Client: Which surface of the target does this binder cover?

Consultant: The target is an ABM domain-containing protein, and the binder, an antibody Fv, covers a mostly helical patch and part of a neighbouring strand. Structures and outcomes alike are computed rather than measured, with each effect reflecting how a model rates the predicted interface.

Client: Here is the target: MSEVAVVALIVAKPGAEAKLLEQLEGIVGPTRSEEGALQYDLHRDLQEPRRFIFIERWASEAALAAHARSAHIDAYKRAAADWIESSEIRVASKVA

And here is the starting Fv: VH: QVQLQESGPGLVKPSQTLSLTCSFSGFSSSNNLTNDGWIRQPSGKGLEWLAYISFTGKIYYNPSLKSRLTISKDTSKNQVSLKITSVTAADTAVYFCARFPLYDDEYWGQGTLVTVSS VL: DIQMTQSTSSLSASVGDRVTITCRASQRIGRYLAWYQQKPGKAVKLLIYYASRLESGVPSRFSGSGSGTDYTLTISSLQQEDFATYFCQQILSDHLTFGQGTKLEIK

Backbone model:
């Protein structure tokens, strides 16, 4: 099984940055404890403070798929839905 | 709101190619990371996975059938298609398409019956 | 290939009964198991994924367990709408496989 890299970009609605960040911080620990989670790091865009960035590595497609349907991700989606302006997820394979 | 609709020929003669199309509607554009595939069920029998295209674009075929199967995806038409070559009576079944979005629930179509008969 | 075996093909029960359906994998598959419900003329419905997680909208009377090779689906108090055929599926390997199905019938 080959590793899968993920970059996720999540933009908070104006004024919702702190609330969204709290939710995003809350999924870091549980996600890092998942089978197949090799890297799961939360960042804040230096030029757009409403934008948050996950840099992730997963041991397999199956591990990423299991993560996407985990209890903590389901709870996060429900709790944060009204605070998200946009999101984008890119899935990639390592070239170099 | 979310719908998967199978389209197929109904009747196919032995040795011909069976072609199936699944049309997707009602899915959010932000949920483009999906596994899409085909399952079949002969009358009174169990379910058999045939093929799927994963969210990374990789294609997986049932190994016992893979020489006869071709799956393809047309994202501009929101469609996934399956071809089965050299059909026999053993290919008579209800054919389902299914979609497994990465961060959402799994959805199946209602199925379409294909009969292989002379 | 990972073979999935549902040793019981048909099971009779009454409304209100506790029902258990079993499934065995030919090798260890861990959490990578799903349960489906099928009624005649209806779309197949995912009930449980990753052995024990309920899909959205699935009643809490459904539960799943198992983590090695032996798995169960339990319906704690059977309802009229639960009479259907139930399939397990392994989702570990790239070649997905189903059990043969267990038909749950009115006694």
């Amino acid at each position: 099984m080959s590793e899968v890299a993920v970059v996720a970009l999540i933009v908070a609605k104006p004024g919702a940055e702190a609330k969204l960040l709290e939710q995003l911080e809350g999924i870091v620990g549980p996600t890092r404890s998942e089978e197949g989670a090799l890297q799961y790091d939360l960042h804040r865009d230096l030029q757009e403070p409403r934008r948050f960035i996950f840099i992730e590595r997963w041991a397999s497609e199956a591990a990423l798929a299991a993560h996407a349907r985990s209890a903590h991700i389901d709870a996060y989606k429900r709790a944060a839905a009204d605070w998200i302006e946009s999101s984008e997820i890119r899935v990639a394979s390592k070239v170099a | 709101q979310v719908q998967l609709q199978e389209s197929g020929p109904g009747l196919v003669k032995p040795s011909q190619t069976l072609s199936l199309t699944c049309s997707f509607s009602g899915f959010s554009s932000s949920n483009n990371l999906t596994n899409d595939g085909w399952i079949r069920q002969p009358s009174g029998k169990g379910l058999e996975w045939l093929a799927y295209i994963s969210f990374t674009g990789k294609i997986y075929y049932n190994p016992s059938l893979k020489s006869r199967l071709t799956i393809s995806k047309d994202t501009s038409k929101n469609q996934v298609s399956l071809k089965i070559t050299s059909v026999t009576a053993a290919d008579t079944a209800v054919y389902f398409c299914a979609r497994f979005p990465l961060y959402d629930d799994e959805y199946w179509g209602q199925g379409t019956l294909v009969t292989v008969s002379s | 290939d990972i073979q999935m075996t549902q040793s019981t093909s048909s099971l009779s029960a009454s409304v209100g009964d506790r029902v258990t359906i079993t499934c065995r994998a030919s090798q260890r598959i861990g959490r990578y198991l799903a349960w489906y419900q099928q009624k005649p003329g209806k779309a197949v419905k995912l009930l449980i994924y990753y052995a024990s997680r309920l899909e959205s909208g699935v009643p809490s009377r459904f539960s799943g367990s198992g983590s090695g090779t032996d798995y169960t689906l339990t319906i704690s108090s059977l309802q009229q709408e639960d009479f259907a055929t139930y399939f397990c599926q392994q989702i570990l390997s790239d070649h997905l496989t189903f059990g043969q199905g267990t038909k749950l019938e009115i006694k």

How do they meet?

Consultant: I number residues sequentially along each chain, without an antibody scheme. In CDR-H2, heavy-chain S54 and T56 hydrogen-bond to target E61, while heavy-chain F55 rests against target E61, L64 and V91. In CDR-H3, heavy-chain L102 and Y103 cover a nonpolar area around target A68. Target R69 forms salt bridges with heavy-chain D105 and light-chain E55, and light-chain Y32, Y49 and Y50 lie along the same helix.

Client: The first round tries heavy-chain L102Y. What happens?

Consultant: Predicted affinity falls sharply relative to the parent, meaning the best design so far. The leucine sits against target L64, A65 and A68, whereas with tyrosine the model cannot place the antibody reliably. Those target side chains offer a hydroxyl no partner, so burying one may be costly, but there are no dependable new contacts to confirm that. The parent stays.

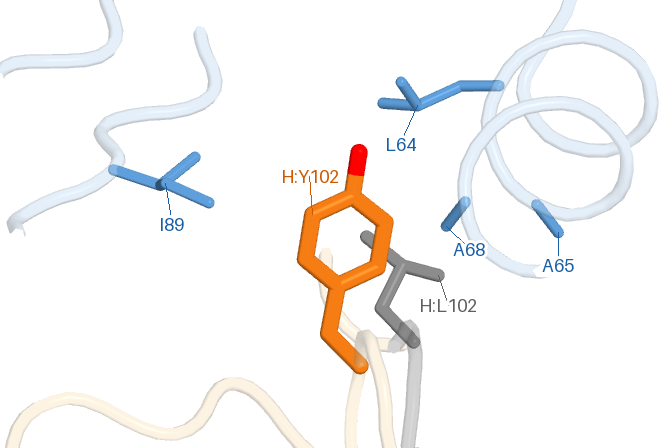
Heavy-chain L102Y is shown with the old side chain in gray, the new one in orange, and target L64, A65, A68 and I89 in blue. Throughout, dashed lines are the polar contacts of just the one model drawn; the text goes by what most predictions agree on, which may be fewer bonds.

Client: What about heavy-chain L102W + light-chain L92D?

Consultant: The pair underperforms badly in silico, and again the binding arrangement is uncertain. Tryptophan may be too bulky for the leucine's place on the helix. Light-chain L92, in CDR-L3, only grazes target M1 in the parent, but aspartate introduces a charge there, so either substitution could contribute. Neither is kept.

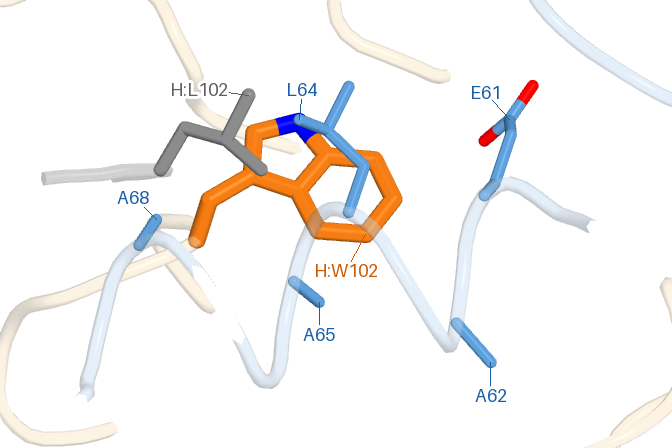
Heavy-chain L102W appears beside target E61, A62, L64, A65 and A68.

Client: How does heavy-chain Y60N fare?

Consultant: Predicted affinity is essentially unchanged. This CDR-H2 tyrosine only brushes target E61, and the shorter asparagine makes no lasting contact with the target. The ring appears to contribute little here, and the parent remains as it is.

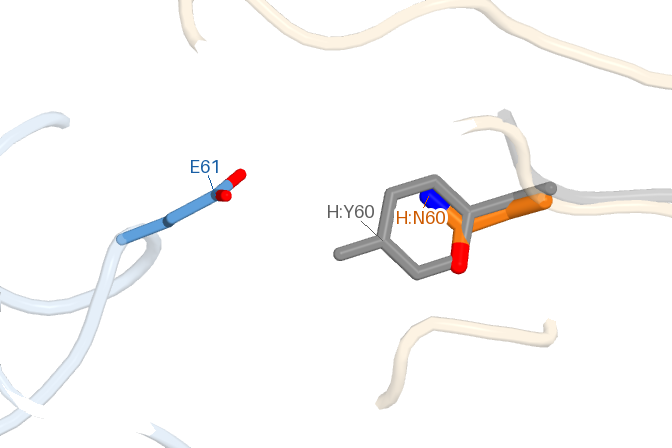
Heavy-chain Y60N is drawn with target E61.

Client: And heavy-chain Y60L + heavy-chain L102Q?

Consultant: That brings a large predicted loss, and the pair is dropped. No trustworthy complex emerges. Glutamine is near leucine in size but polar, which plausibly suits target L64, A65 and A68 poorly. Since heavy-chain position 60 tolerates asparagine, I suspect the glutamine more, although this round does not separate the two.

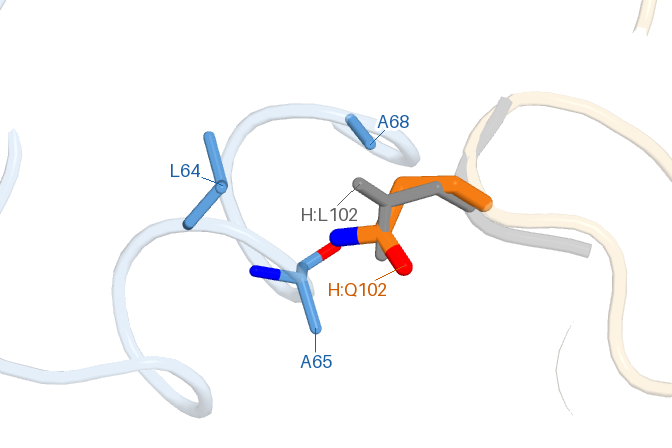
The view shows heavy-chain L102Q with target L64, A65 and A68.

Client: What comes of light-chain R31L + light-chain Y32W?

Consultant: The design is less likely to bind, by the model, so the parent stands. In CDR-L1, the arginine lightly touches target E35 and A66, and leucine gives that up. Tryptophan keeps the tyrosine's packing against target A62 and extends to A66. Elsewhere, heavy-chain Y103 picks up target H67, but light-chain R53 loses its salt bridge to target D74. The added packing may not repay the lost charge interactions, though neither substitution can be singled out.

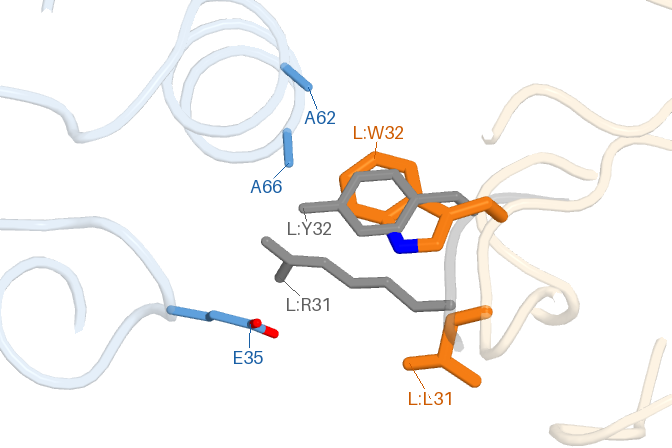
Light-chain Y32W + light-chain R31L are shown with target E35, A62 and A66.

Client: What does heavy-chain F55M + heavy-chain D104G do?

Consultant: Predicted affinity falls, and both are discarded. Methionine only skims target E61, L64 and V91, where the phenylalanine ring lies snugly. Glycine preserves the aspartate's backbone hydrogen bond to target R69, yet its neighbours suffer. Heavy-chain Y103 loses its packing against target I73 and its backbone hydrogen bond to target K77, and heavy-chain D105 loses its salt bridge to target R69. Glycine may loosen CDR-H3, but the missing ring could matter too.

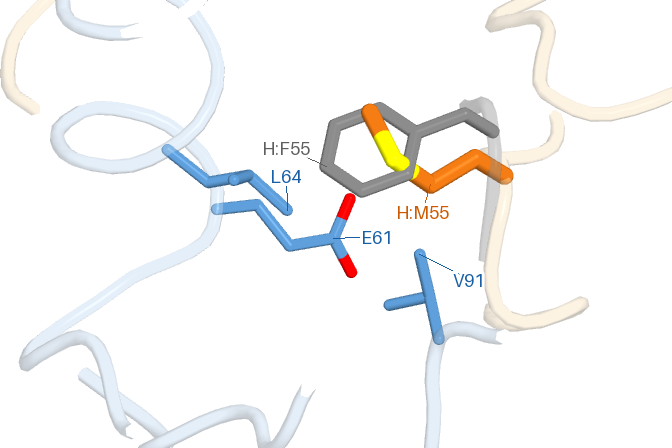
Heavy-chain F55M is pictured with target E61, L64 and V91.

Client: What is the result for heavy-chain N35S?

Consultant: It gives a predicted gain and becomes the parent. Neither asparagine nor serine at this CDR-H1 position keeps contact with the target, and what is new is light-chain Y32 resting against target A66. The smaller side chain might let nearby loops settle differently, but the contacts do not really explain the result.

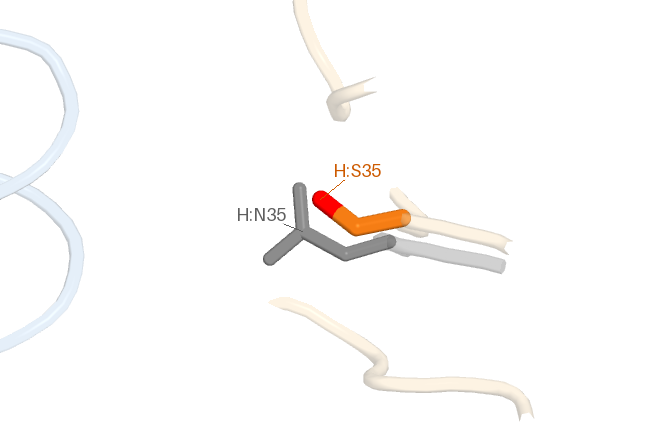
Heavy-chain N35S is shown with no target residue near enough to draw.

Client: On that parent, how does light-chain G30S do?

Consultant: It underperforms in silico and is not kept. Serine adds a hydrogen bond to target E35, where glycine has no stable contact, but other interactions shift. Light-chain Y50 loses its hydrogen bond to the target A66 backbone and its packing against target R69. Light-chain R53 moves its hydrogen bond from the backbone of target R69 to that of A66, light-chain Y49 takes up the R69 backbone, and light-chain Y32 reaches target A63. The rearrangement may cost more than the new bond supplies.

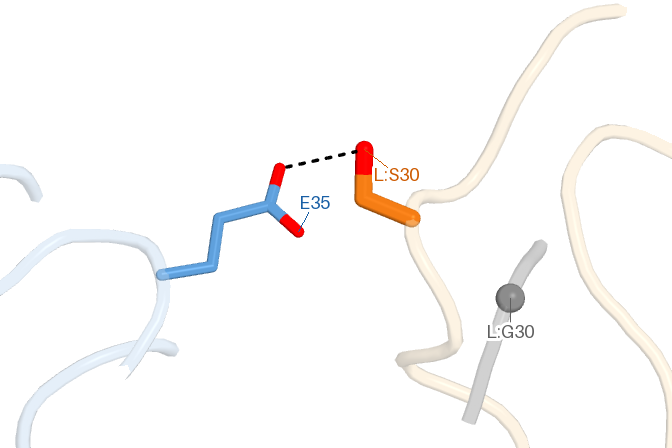
Light-chain G30S appears with target E35.

Client: What about heavy-chain S54T + T56Y + Y60H, together with light-chain L92S?

Consultant: Predicted affinity rises, and all four are carried forward. CDR-H2 regroups around target E61. Heavy-chain T54 gives up the serine's hydrogen bond and only grazes the glutamate, while heavy-chain Y56 retains the threonine's bond and packing and also reaches target V91. Heavy-chain H60 now hydrogen-bonds to target E61, and the unchanged heavy-chain K58 forms a salt bridge with it.

Elsewhere, heavy-chain Y103 gains packing against target K77, as does light-chain Y32 against target A63. Heavy-chain L33 comes away from target I89 and V91, and heavy-chain F55 from target E61. Light-chain position 92 stays marginal, brushing target M1 instead of A62. Surrounding a carboxylate with donors and a positive charge plausibly helps, but no single substitution can take the credit.

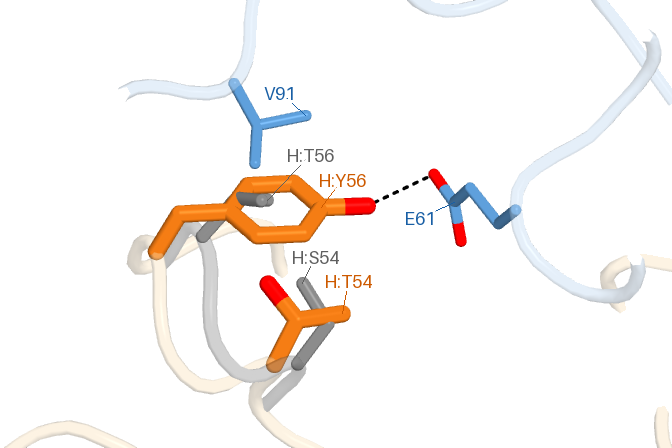
Heavy-chain T56Y + heavy-chain S54T are shown with target E61 and V91, with the old binder laid onto the new pose.

Client: How does light-chain G30S + light-chain I91V compare?

Consultant: It comes out about level in silico, so the parent is retained. This time the serine merely grazes target E35, and valine in CDR-L3 touches target A62 as faintly as isoleucine does. Heavy-chain L33 regains target I89 and light-chain D94 settles against target M1, with no evident benefit.

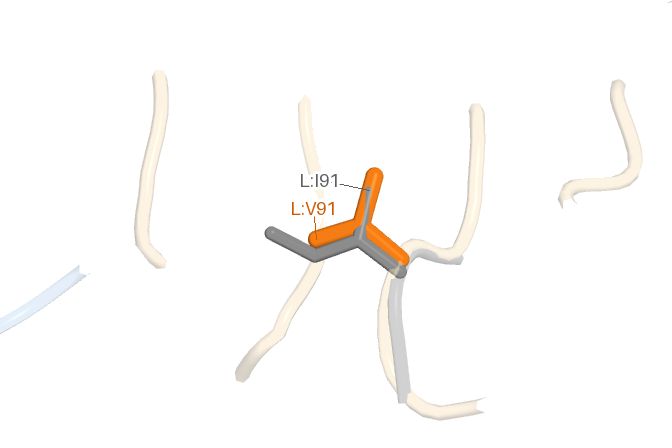
Light-chain I91V is shown without target residues, as none is close enough.

Client: And heavy-chain L102F + light-chain I91V?

Consultant: This design is more likely to bind, by the model, and becomes the parent with both substitutions. In the outgoing parent, heavy-chain L102 packs against only target A68, whereas phenylalanine spans target L64, A68 and I89. Heavy-chain K58 also gains packing against target E61. Light-chain V91 still only skims target A62, which points to the phenylalanine, although it is not tested alone.

A plain ring may fill this nonpolar patch without tyrosine's hydroxyl, glutamine's amide or tryptophan's bulk. Those residues appear only on the starting background, however, so the surroundings differ too.

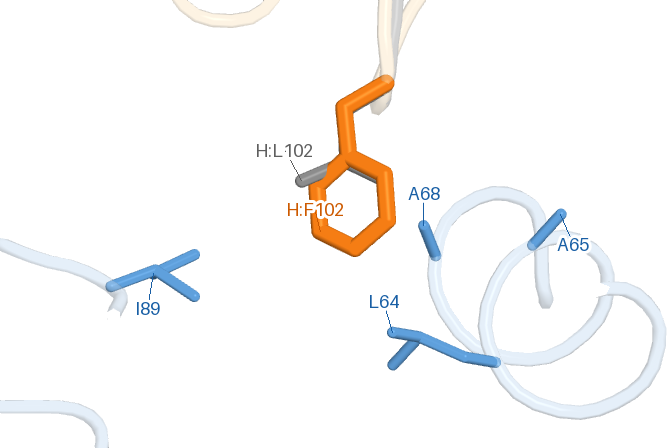
Heavy-chain L102F is drawn with target L64, A65, A68 and I89.

Client: What follows from heavy-chain D104W?

Consultant: A large predicted loss, so the aspartate stays. The backbone hydrogen bond to target R69 survives, and only the packing of heavy-chain K58 against target E61 disappears, which hardly explains so steep a drop. Aspartate may support the loop's shape or supply useful negative charge near target R69. Either idea would also fit the loss in the round containing glycine here.

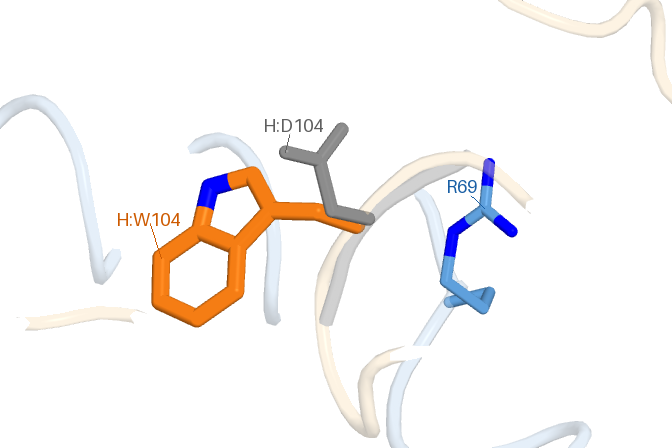
Heavy-chain D104W is pictured with target R69.

Client: What happens with heavy-chain F102L + light-chain R53N?

Consultant: Predicted affinity falls, and the parent holds. Leucine keeps target A68 but lets go of L64 and I89. In CDR-L2, asparagine loses the arginine's hydrogen bond to the target A66 backbone and its packing against target S70. Light-chain Y49 also loses its hydrogen bond to target R69, and heavy-chain Y56 and K58 no longer pack against target E61. Poorer filling of the nonpolar patch is a plausible cause, but this round alone cannot divide the blame.

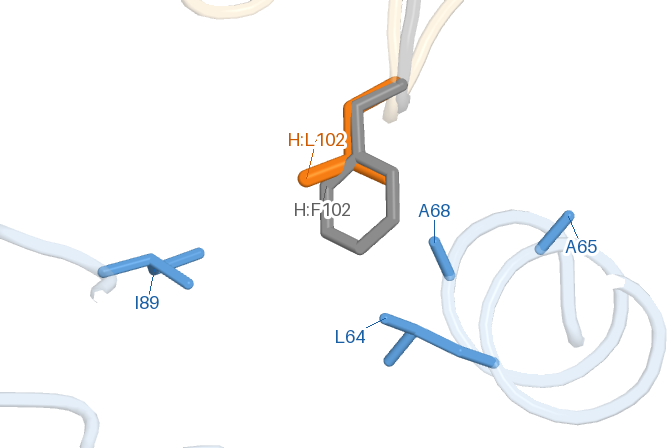
Heavy-chain F102L appears with target L64, A65, A68 and I89.

Client: How about heavy-chain H60Y?

Consultant: The design is about as likely to bind as the parent, by the model. Tyrosine hydrogen-bonds to target E61 as histidine does and also packs against it, while heavy-chain K58 loses its own packing there. Either polar ring seems able to serve, and histidine remains.

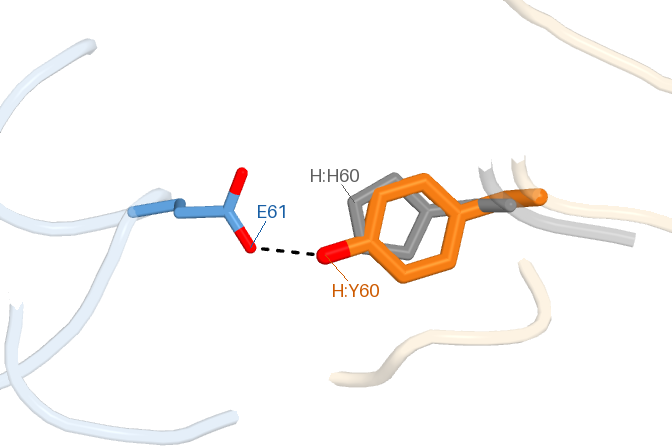
Heavy-chain H60Y is shown with target E61.

Client: What does light-chain R53S do?

Consultant: Predicted affinity hardly moves, and the parent is kept. Serine loses the arginine's contacts with target A66 and S70, and the hydrogen bond from light-chain Y49 to target R69 goes too, so these appear dispensable. The same contacts vanish with heavy-chain F102L + light-chain R53N, suggesting that the leucine drives that loss, though serine and asparagine need not behave alike.

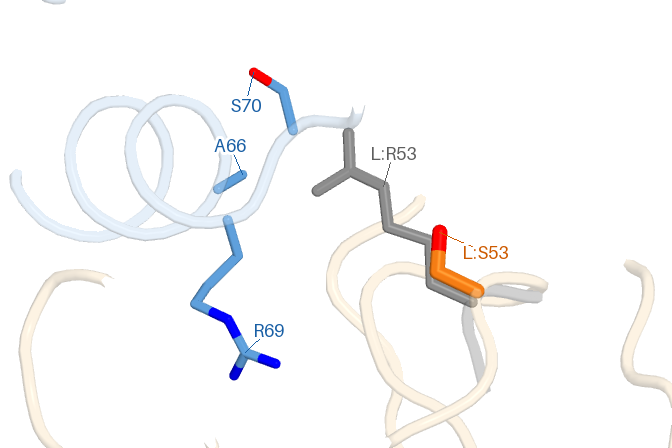
Light-chain R53S is drawn with target A66, R69 and S70.

Client: Which design is best overall?

Consultant: The one from round eleven, which far outperforms the start in silico and has a confidently predicted interface. It carries heavy-chain N35S + S54T + T56Y + Y60H + L102F and light-chain I91V + L92S.

Its sequence is: VH: QVQLQESGPGLVKPSQTLSLTCSFSGFSSSNNLTSDGWIRQPSGKGLEWLAYITFYGKIHYNPSLKSRLTISKDTSKNQVSLKITSVTAADTAVYFCARFPFYDDEYWGQGTLVTVSS VL: DIQMTQSTSSLSASVGDRVTITCRASQRIGRYLAWYQQKPGKAVKLLIYYASRLESGVPSRFSGSGSGTDYTLTISSLQQEDFATYFCQQVSSDHLTFGQGTKLEIK

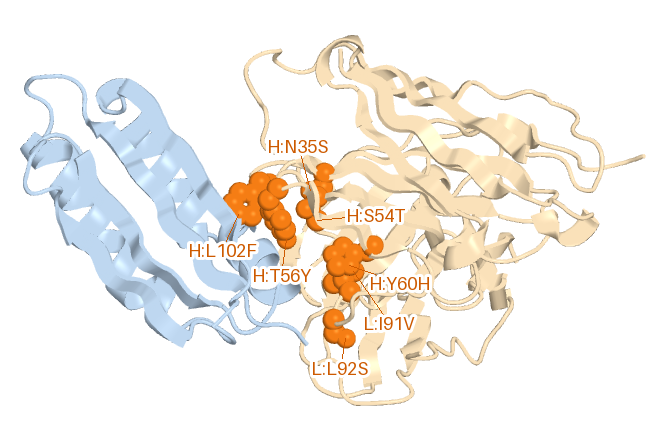
The whole final complex shows the target in pale blue and the binder in pale orange, with side chains that differ from the start as orange spheres.

Client: So what does this target want from a binder?

Consultant: The predictions favor a nonpolar ring at heavy-chain position 102, with phenylalanine covering target L64, A68 and I89, beside heavy-chain Y103 lying across target A68, I73, K77 and I89. Around target E61 they favor donors and positive charge: heavy-chain Y56, K58, and histidine or tyrosine at 60. Heavy-chain F55 and Y56 give target V91 aromatic cover. Target R69 is met by acidic heavy-chain D105 and light-chain E55 and by the backbone of heavy-chain D104, while light-chain tyrosines line the helix. Away from direct contact, serine is preferred to asparagine at heavy-chain position 35.

The predictions argue against tyrosine at heavy-chain position 102 and tryptophan at 104. From combined substitutions only, they also discourage heavy-chain W102, Q102, M55 and G104, and light-chain L31 with W32. Light-chain position 53 tolerates serine, while serine at light-chain position 30 brings no predicted gain, even when it adds a hydrogen bond.